# Designing a minibinder against a FadR family regulator

The target is a FadR family transcriptional regulator from Macrococcus.

Target sequence: MTEKQQKGFVSVVHELQEIIIDNHLSPGDKLPSERYLSDKLNISRSSVREALRAMELIGIISTKRGEGTFLSNMDDHQLFELIGSYLISSDKQIDEISEFKQVIEHHLTKTGSDNFIMTRVGNLLRHYEHAFNEQEDTDV

Starting binder sequence: KKKKKKKKQRKEAERIMYIMEKAKDFFEKAQEIMGGGDNPNLPYLAWIIFFQAMIGVDVTKEEIEEARDEMLEALKEMKQ

Every structure and outcome here comes from computational prediction, and none has been measured in the laboratory.

## The binder's second helix and its neighbors

We begin with L45M written as a change to the binder, like all our mutations: the full variant is L45->M + A46->L + A67->I. The binder's L45 rests against the target's I88 and I97, A46 against F100, and A67 against I117 and M118. The combination is predicted to be neutral, so the starting design remains our baseline. The binder shifts position, and M45 now meets the target's G84, I88 and Y128, while the other two keep their partners. Extra hydrophobic bulk seems to be accommodated without any net gain.

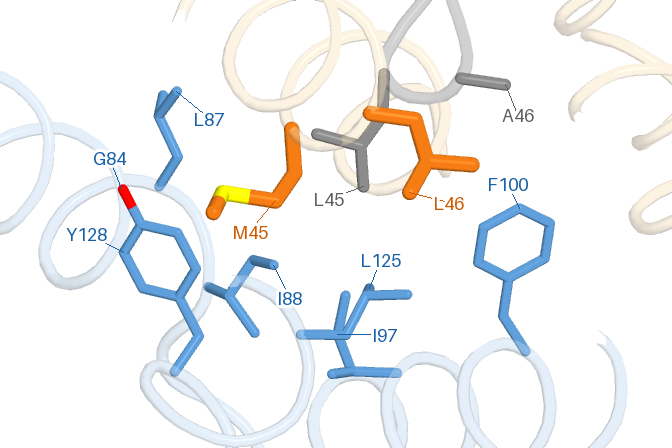
L45->M and A46->L near the target's I88, I97, F100 and Y128, with old side chains in gray, new ones in orange and target residues in blue. Throughout, dashed lines are the polar contacts of just the one model drawn; only those that persist from model to model count as bonds in the text.

Now take K7->E + E12->R + I48->F. The first two have no consistent partner on the target, while I48 lies against its F80, I83 and L87. This variant is predicted to be beneficial and becomes the baseline. E7 still makes no lasting contact, but R12 forms a salt bridge with the target's D76, and F48 extends the old contacts to G84 and Y128. The aromatic ring probably fills this hydrophobic patch more completely, though we cannot separate its effect from the salt bridge's.

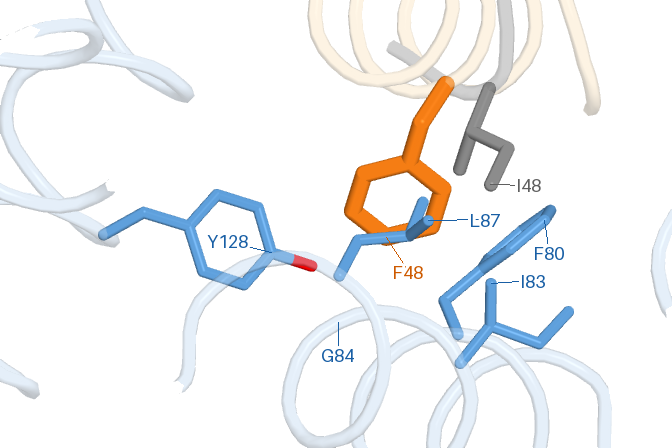
I48->F among the target's F80, I83, G84, L87 and Y128.

In I16->V + F51->Q + A74->I, the binder's I16 has no regular contact, F51 touches the target's F80, and A74 touches I104. The predicted effect is neutral, and we keep the baseline. Q51 stays against the target's F80 and adds a hydrogen bond to Q17, while I74 reaches H107. Elsewhere, the backbone hydrogen bond between the binder's Q52 and the target's R120 disappears, so gains and losses may cancel.

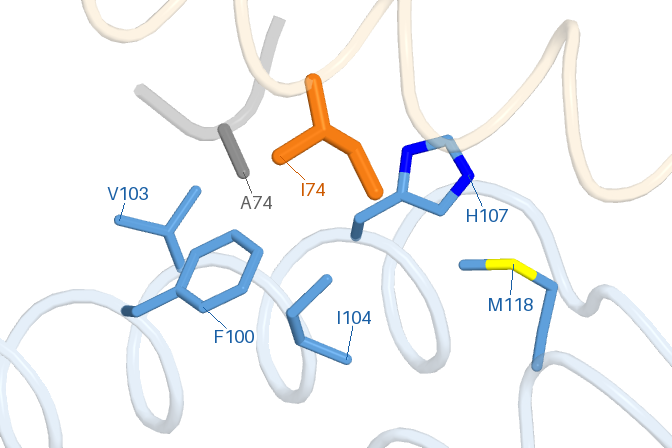
A74->I beside the target's F100, V103, I104 and H107.

Next comes Y44->H + V59->L + E77->D. The binder's Y44 leans on the target's V10, V59 sits on I117, and E77 grazes V103 and H107. Together these are predicted to be deleterious. H44 only brushes the target's M1 and D77 only brushes K110, although L59 adds F116. The binder's F50 also loses the target's I117, and its Q52 and A53 lose contacts with R120. That loosening around the end of the second helix may be the cost.

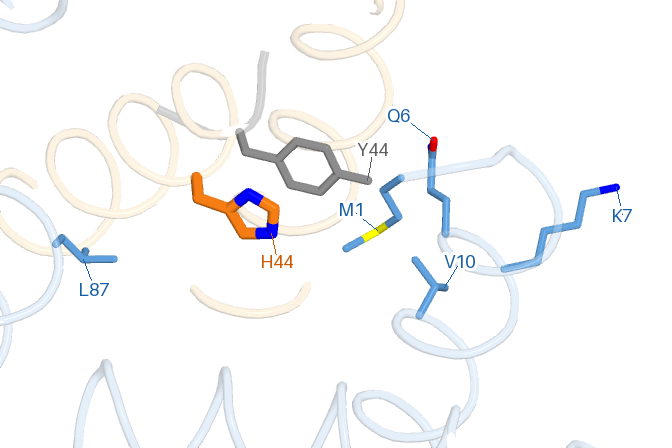
Y44->H near the target's M1, Q6, K7 and V10.

Consider R12->K + F48->L + M54->R. Here R12 pairs with the target's D76, F48 covers the patch around F80 and L87, and M54 touches I117. The variant is predicted to be strongly deleterious, and the binder can no longer be placed reliably. With no contacts to read, we can only infer: leucine gives up the ring's broad surface, and arginine brings a charge to a hydrophobic partner.

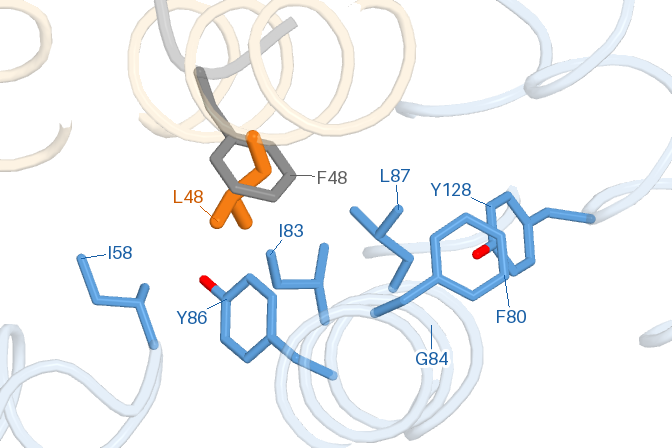
F48->L with the target's F80, I83, G84, L87 and Y128.

With M20->Y + Y44->R + L75->F, we replace binder residues that touch the target's Q17, V10 and F100, respectively. The prediction is again deleterious. The binder moves, Y20 lands on the target's I58, and R44 makes only glancing contact with L87. F75 stays on the target's F100, but the binder's M78 loses it. The larger side chains may not fit the earlier arrangement.

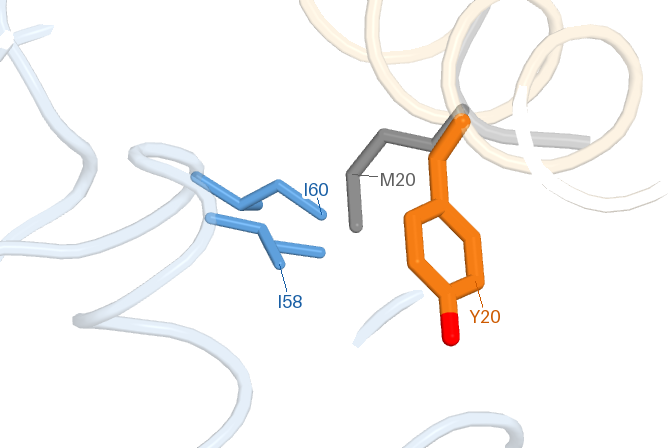
M20->Y near the target's I58 and I60, with the old binder superimposed on the new pose.

## Around the target's R120 and Y128

Our next variant is M17->L + Q52->I + E70->A. The binder's M17 touches the target's I21, and E70 hydrogen-bonds to S113 while lying against M118. Q52 nestles among the target's F80, L124 and Y128, with a hydrogen bond to Y128 and a backbone one to R120. A strongly deleterious effect is predicted, and no trustworthy complex emerges. Neither isoleucine nor alanine has a side chain that can hydrogen-bond, so the loss of these polar anchors is a plausible cause.

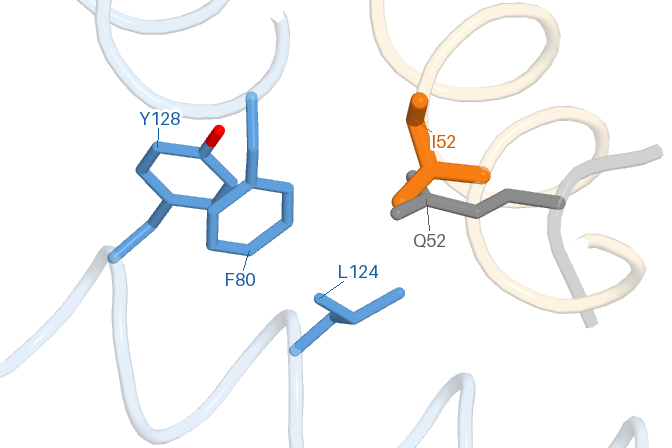
Q52->I beside the target's F80, L124 and Y128.

Then we have N41->D + F51->V + A53->T. The binder's N41 hydrogen-bonds to the target's Q6, and F51 touches F80. A53 sits against the target's R120 and V121, with a backbone hydrogen bond to R120. This set is predicted to be deleterious. V51 and T53 keep their partners, and D41 bonds to the target's Q93, but it also places a negative charge near E96. Repulsion may contribute, as may the contacts lost between the binder's F50 and the target's I117, and between the binder's Q52 and V57 and the target's R120.

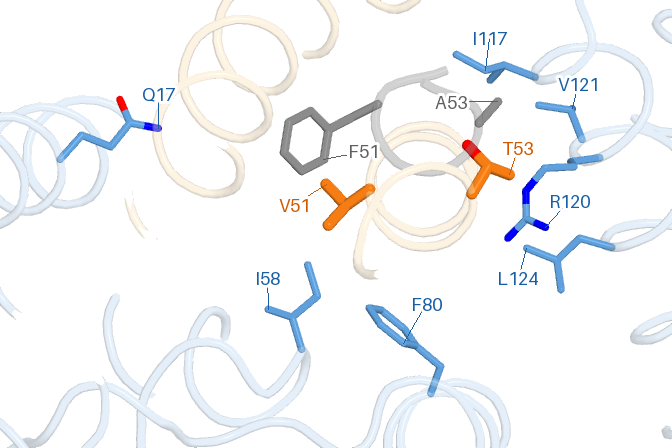
A53->T and F51->V near the target's F80, R120, V121 and L124.

In I16->N + L45->I + A74->V, the binder's I16 has no stable partner, L45 touches the target's I88 and I97, and A74 touches I104. The result is predicted to be beneficial, and all three mutations enter the baseline. N16 just grazes the target's D75, I45 keeps I97, and V74 fits among F100, V103, I104 and H107. The binder's N41 and L42 also gain hydrogen bonds to the target's E96. Valine may suit its site well, but isoleucine there belonged to a neutral variant, so added bulk alone is not a sufficient explanation.

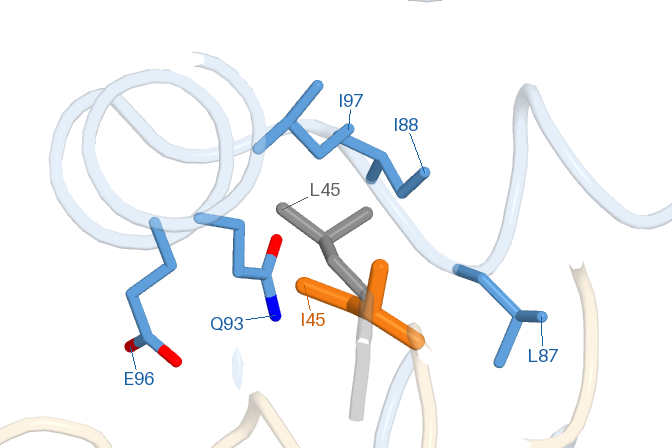
L45->I near the target's I88, Q93, E96 and I97.

Now look at W47->S + A53->Y + A67->N. The binder's W47 skims the target's V13 and Q17, A53 lies against R120 and V121, and A67 lies against I117 and M118. This is predicted to be strongly deleterious, leaving no dependable binding arrangement. Tyrosine is probably too large for the space that alanine occupies at 53, and asparagine puts a polar group against hydrophobic residues. Losing the tryptophan could matter too.

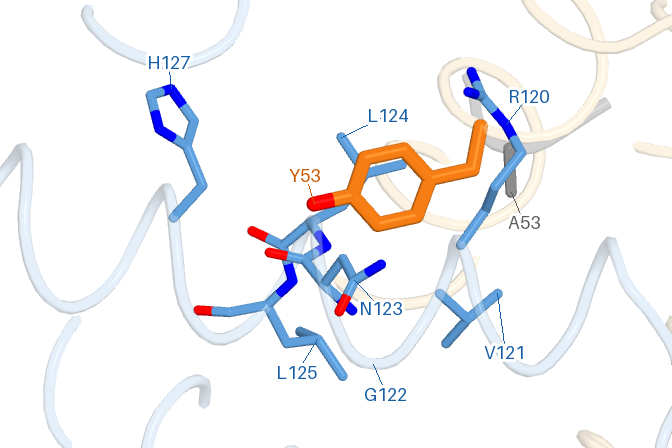
A53->Y, with the variant superimposed on the earlier design's pose, near the target's R120, V121 and L124.

For D38->E + N39->L + I49->L, the binder's D38 has a backbone hydrogen bond with the target's K92, N39 touches E96, and I49 touches V121, L124, L125 and Y128. The variant comes out neutral in the prediction, and the baseline stands. E38 loses its bond, L39 adds the target's E99, and L49 trades V121 for F100. Position 49 apparently accepts a differently shaped aliphatic side chain.

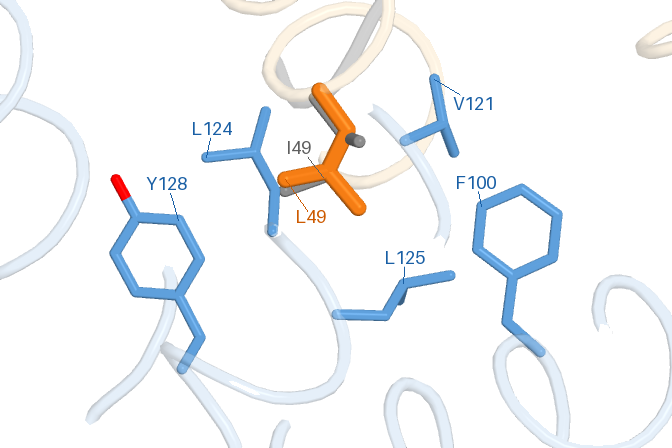
I49->L among the target's F100, V121, L124, L125 and Y128.

Take Q52->H + A67->H + E70->Y. The binder's Q52 bonds to the target's Y128 and R120, A67 touches I117 and M118, and E70 hydrogen-bonds to H107 and S113. These mutations are jointly predicted to be deleterious. H52 keeps the bond to the target's Y128 but not the backbone bond to R120, H67 keeps its neighbors, and Y70 loses its hydrogen bonds. The binder's F50 also leaves the target's I117. The rings seem to preserve much of the packing at the expense of polar contacts.

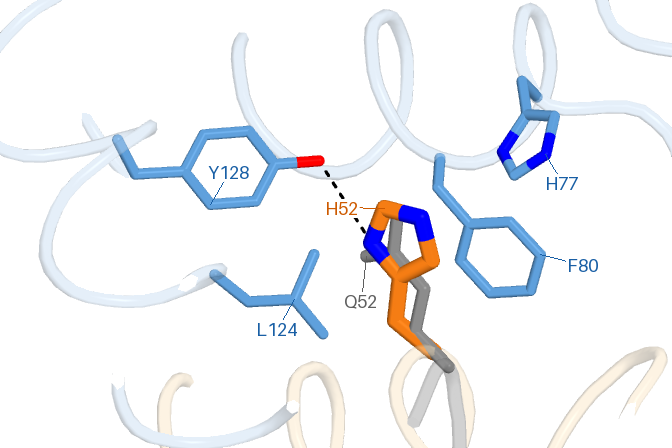
Q52->H with the target's H77, F80, L124 and Y128.

In E21->A + I49->V + A53->S, the binder's E21 brushes the target's I21, I49 spans V121, L124, L125 and Y128, and A53 touches R120 and V121. The predicted outcome is neutral, so nothing is carried forward. A21 has no regular partner, V49 retains the target's L124 and L125, and S53 retains R120, backbone bond included. Serine is probably small enough for this tight spot, and new contacts from the binder's K24, F27 and Y44 may offset the losses.

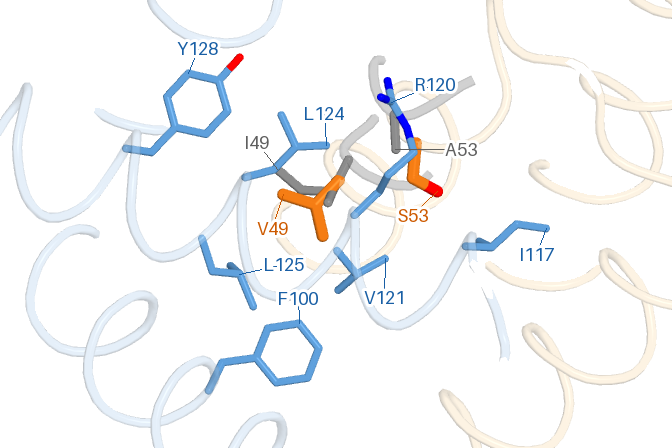
I49->V and A53->S near the target's R120, V121, L124, L125 and Y128.

## The binder's loops and flanking helices

We turn to D38->E + M54->F + G56->E. The binder's D38 has its backbone bond with the target's K92, M54 rests on I117, and G56 grazes D75. A deleterious effect is predicted. E38 and F54 keep those contacts, and E56 gains a hydrogen bond to the target's H77, but the binder's F50 loses I117 and its Q52 loses the bond to R120. Since E38 also appeared in a neutral variant, suspicion falls on the other two: a ring may crowd position 54, or the loop may need glycine's flexibility.

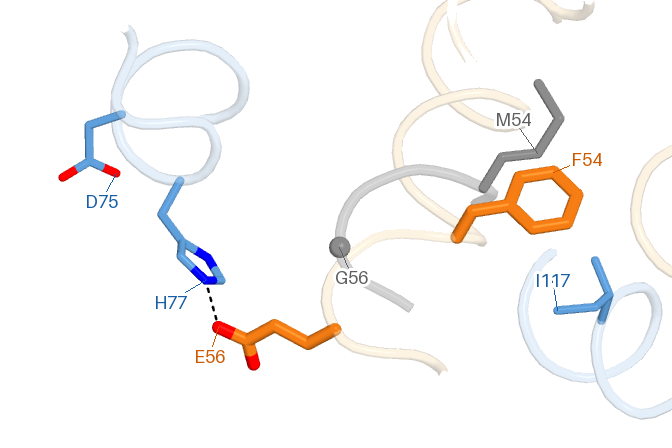
M54->F and G56->E near the target's D75, H77 and I117.

With A13->T + F50->D + I55->V, the binder's A13 has no lasting contact, F50 touches the target's I117, and I55 touches F80. This variant is predicted to be deleterious. V55 keeps the target's F80 and adds D76, but neither T13 nor D50 holds a partner. The binder's I64 also loses the target's I117, and its E63 loses a backbone bond to N115. Aspartate likely disrupts the hydrophobic cluster around the target's I117.

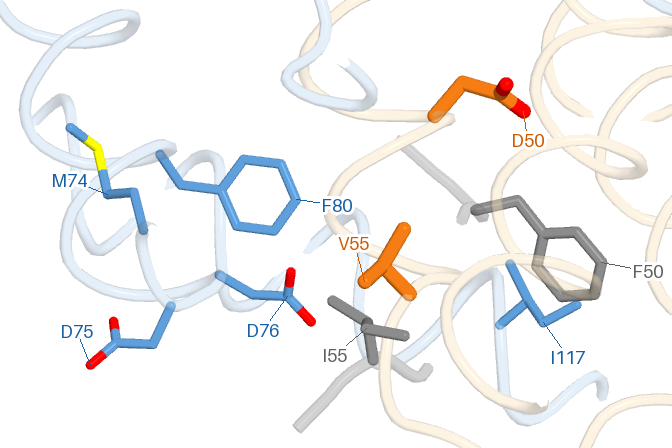
I55->V and F50->D near the target's D76, F80 and I117.

Next is N39->D + E63->L + E77->Y. The binder's N39 lies against the target's E96, E63 has a backbone hydrogen bond with N115, and E77 lightly touches V103. The prediction is strongly deleterious, with no credible placement of the binder. As with D41 earlier, an aspartate near the target's E96 could be repelled. The variant also removes two glutamates from the binder's third helix, so the cause remains uncertain.

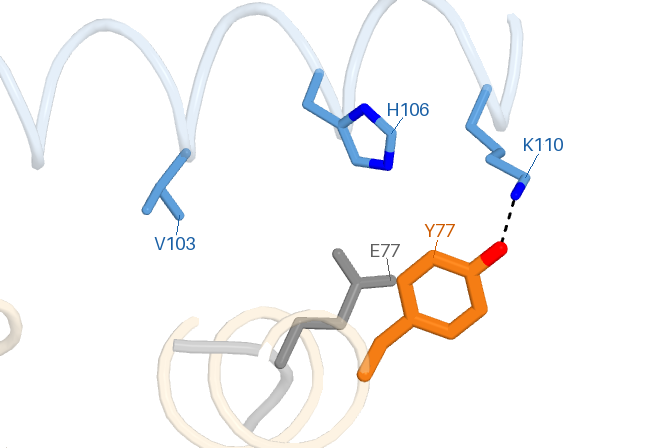
E77->Y near the target's V103, H106 and K110.

Now consider E21->M + Y44->N + M78->Q. The binder's E21 skims the target's I21, Y44 leans on V10, and M78 touches E99, F100 and V103. The combination is predicted to be beneficial and becomes the baseline. M21 settles against the target's I21, N44 hydrogen-bonds to H14, and Q78 keeps only V103. The binder's E77 gains a salt bridge with the target's K110, and its F48 reaches I88. Methionine plausibly suits a hydrophobic neighbor better than glutamate does, and asparagine finds a bond that histidine and arginine at 44 did not, though no mutation is tested alone.

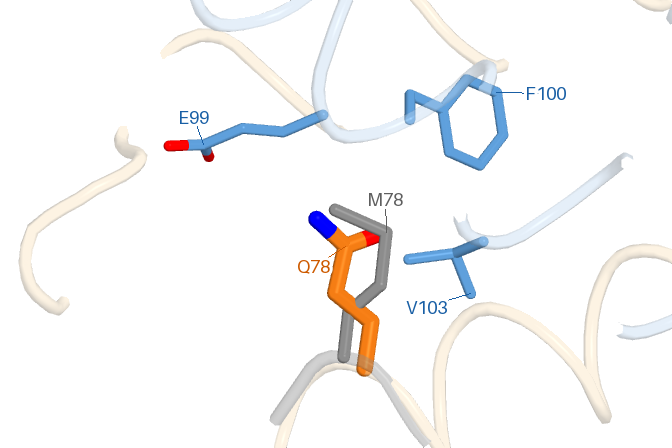
M78->Q beside the target's E99, F100 and V103.

## What the target asks of a binder

That last baseline is the best design overall, predicted to be a large improvement on the start, with a confidently modelled interface. It carries K7->E + E12->R + I16->N + E21->M + Y44->N + L45->I + I48->F + A74->V + M78->Q.

Final binder sequence: KKKKKKEKQRKRAERNMYIMMKAKDFFEKAQEIMGGGDNPNLPNIAWFIFFQAMIGVDVTKEEIEEARDEMLEVLKEQKQ

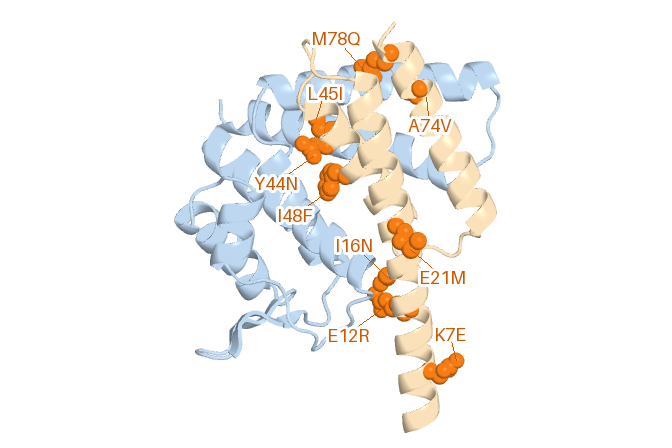
The whole final complex, with the target in pale blue, the binder in pale orange and side chains that differ from the start as orange spheres.

The predictions favor a hydrophobic center on the binder's second helix. That means phenylalanine at 48 for the target's F80, I83, L87 and Y128, and an aliphatic residue at 49 for L124 and L125. Position 53 does best when small, as alanine or serine, against the target's R120. The binder's F50, M54, V59, I64 and A67 surround the target's I117, and every variant seen to lose the F50 contact is predicted to be deleterious. Hydrophobic residues also suit binder positions 21, 45 and 74, facing the target's I21, I97 and I104.

Around this center, the predictions favor matched polar partners: the binder's Q52 with the target's Y128, E70 with H107 and S113, R12 with D76, N44 with H14, and E77 with K110. Because the mutations come in groups, each preference is an inference. With that caution, the predictions argue against bulk at binder position 53, charged or polar replacements facing the target's I117, new negative charge near its E96, and giving up the hydrogen bonds of the binder's Q52 and E70.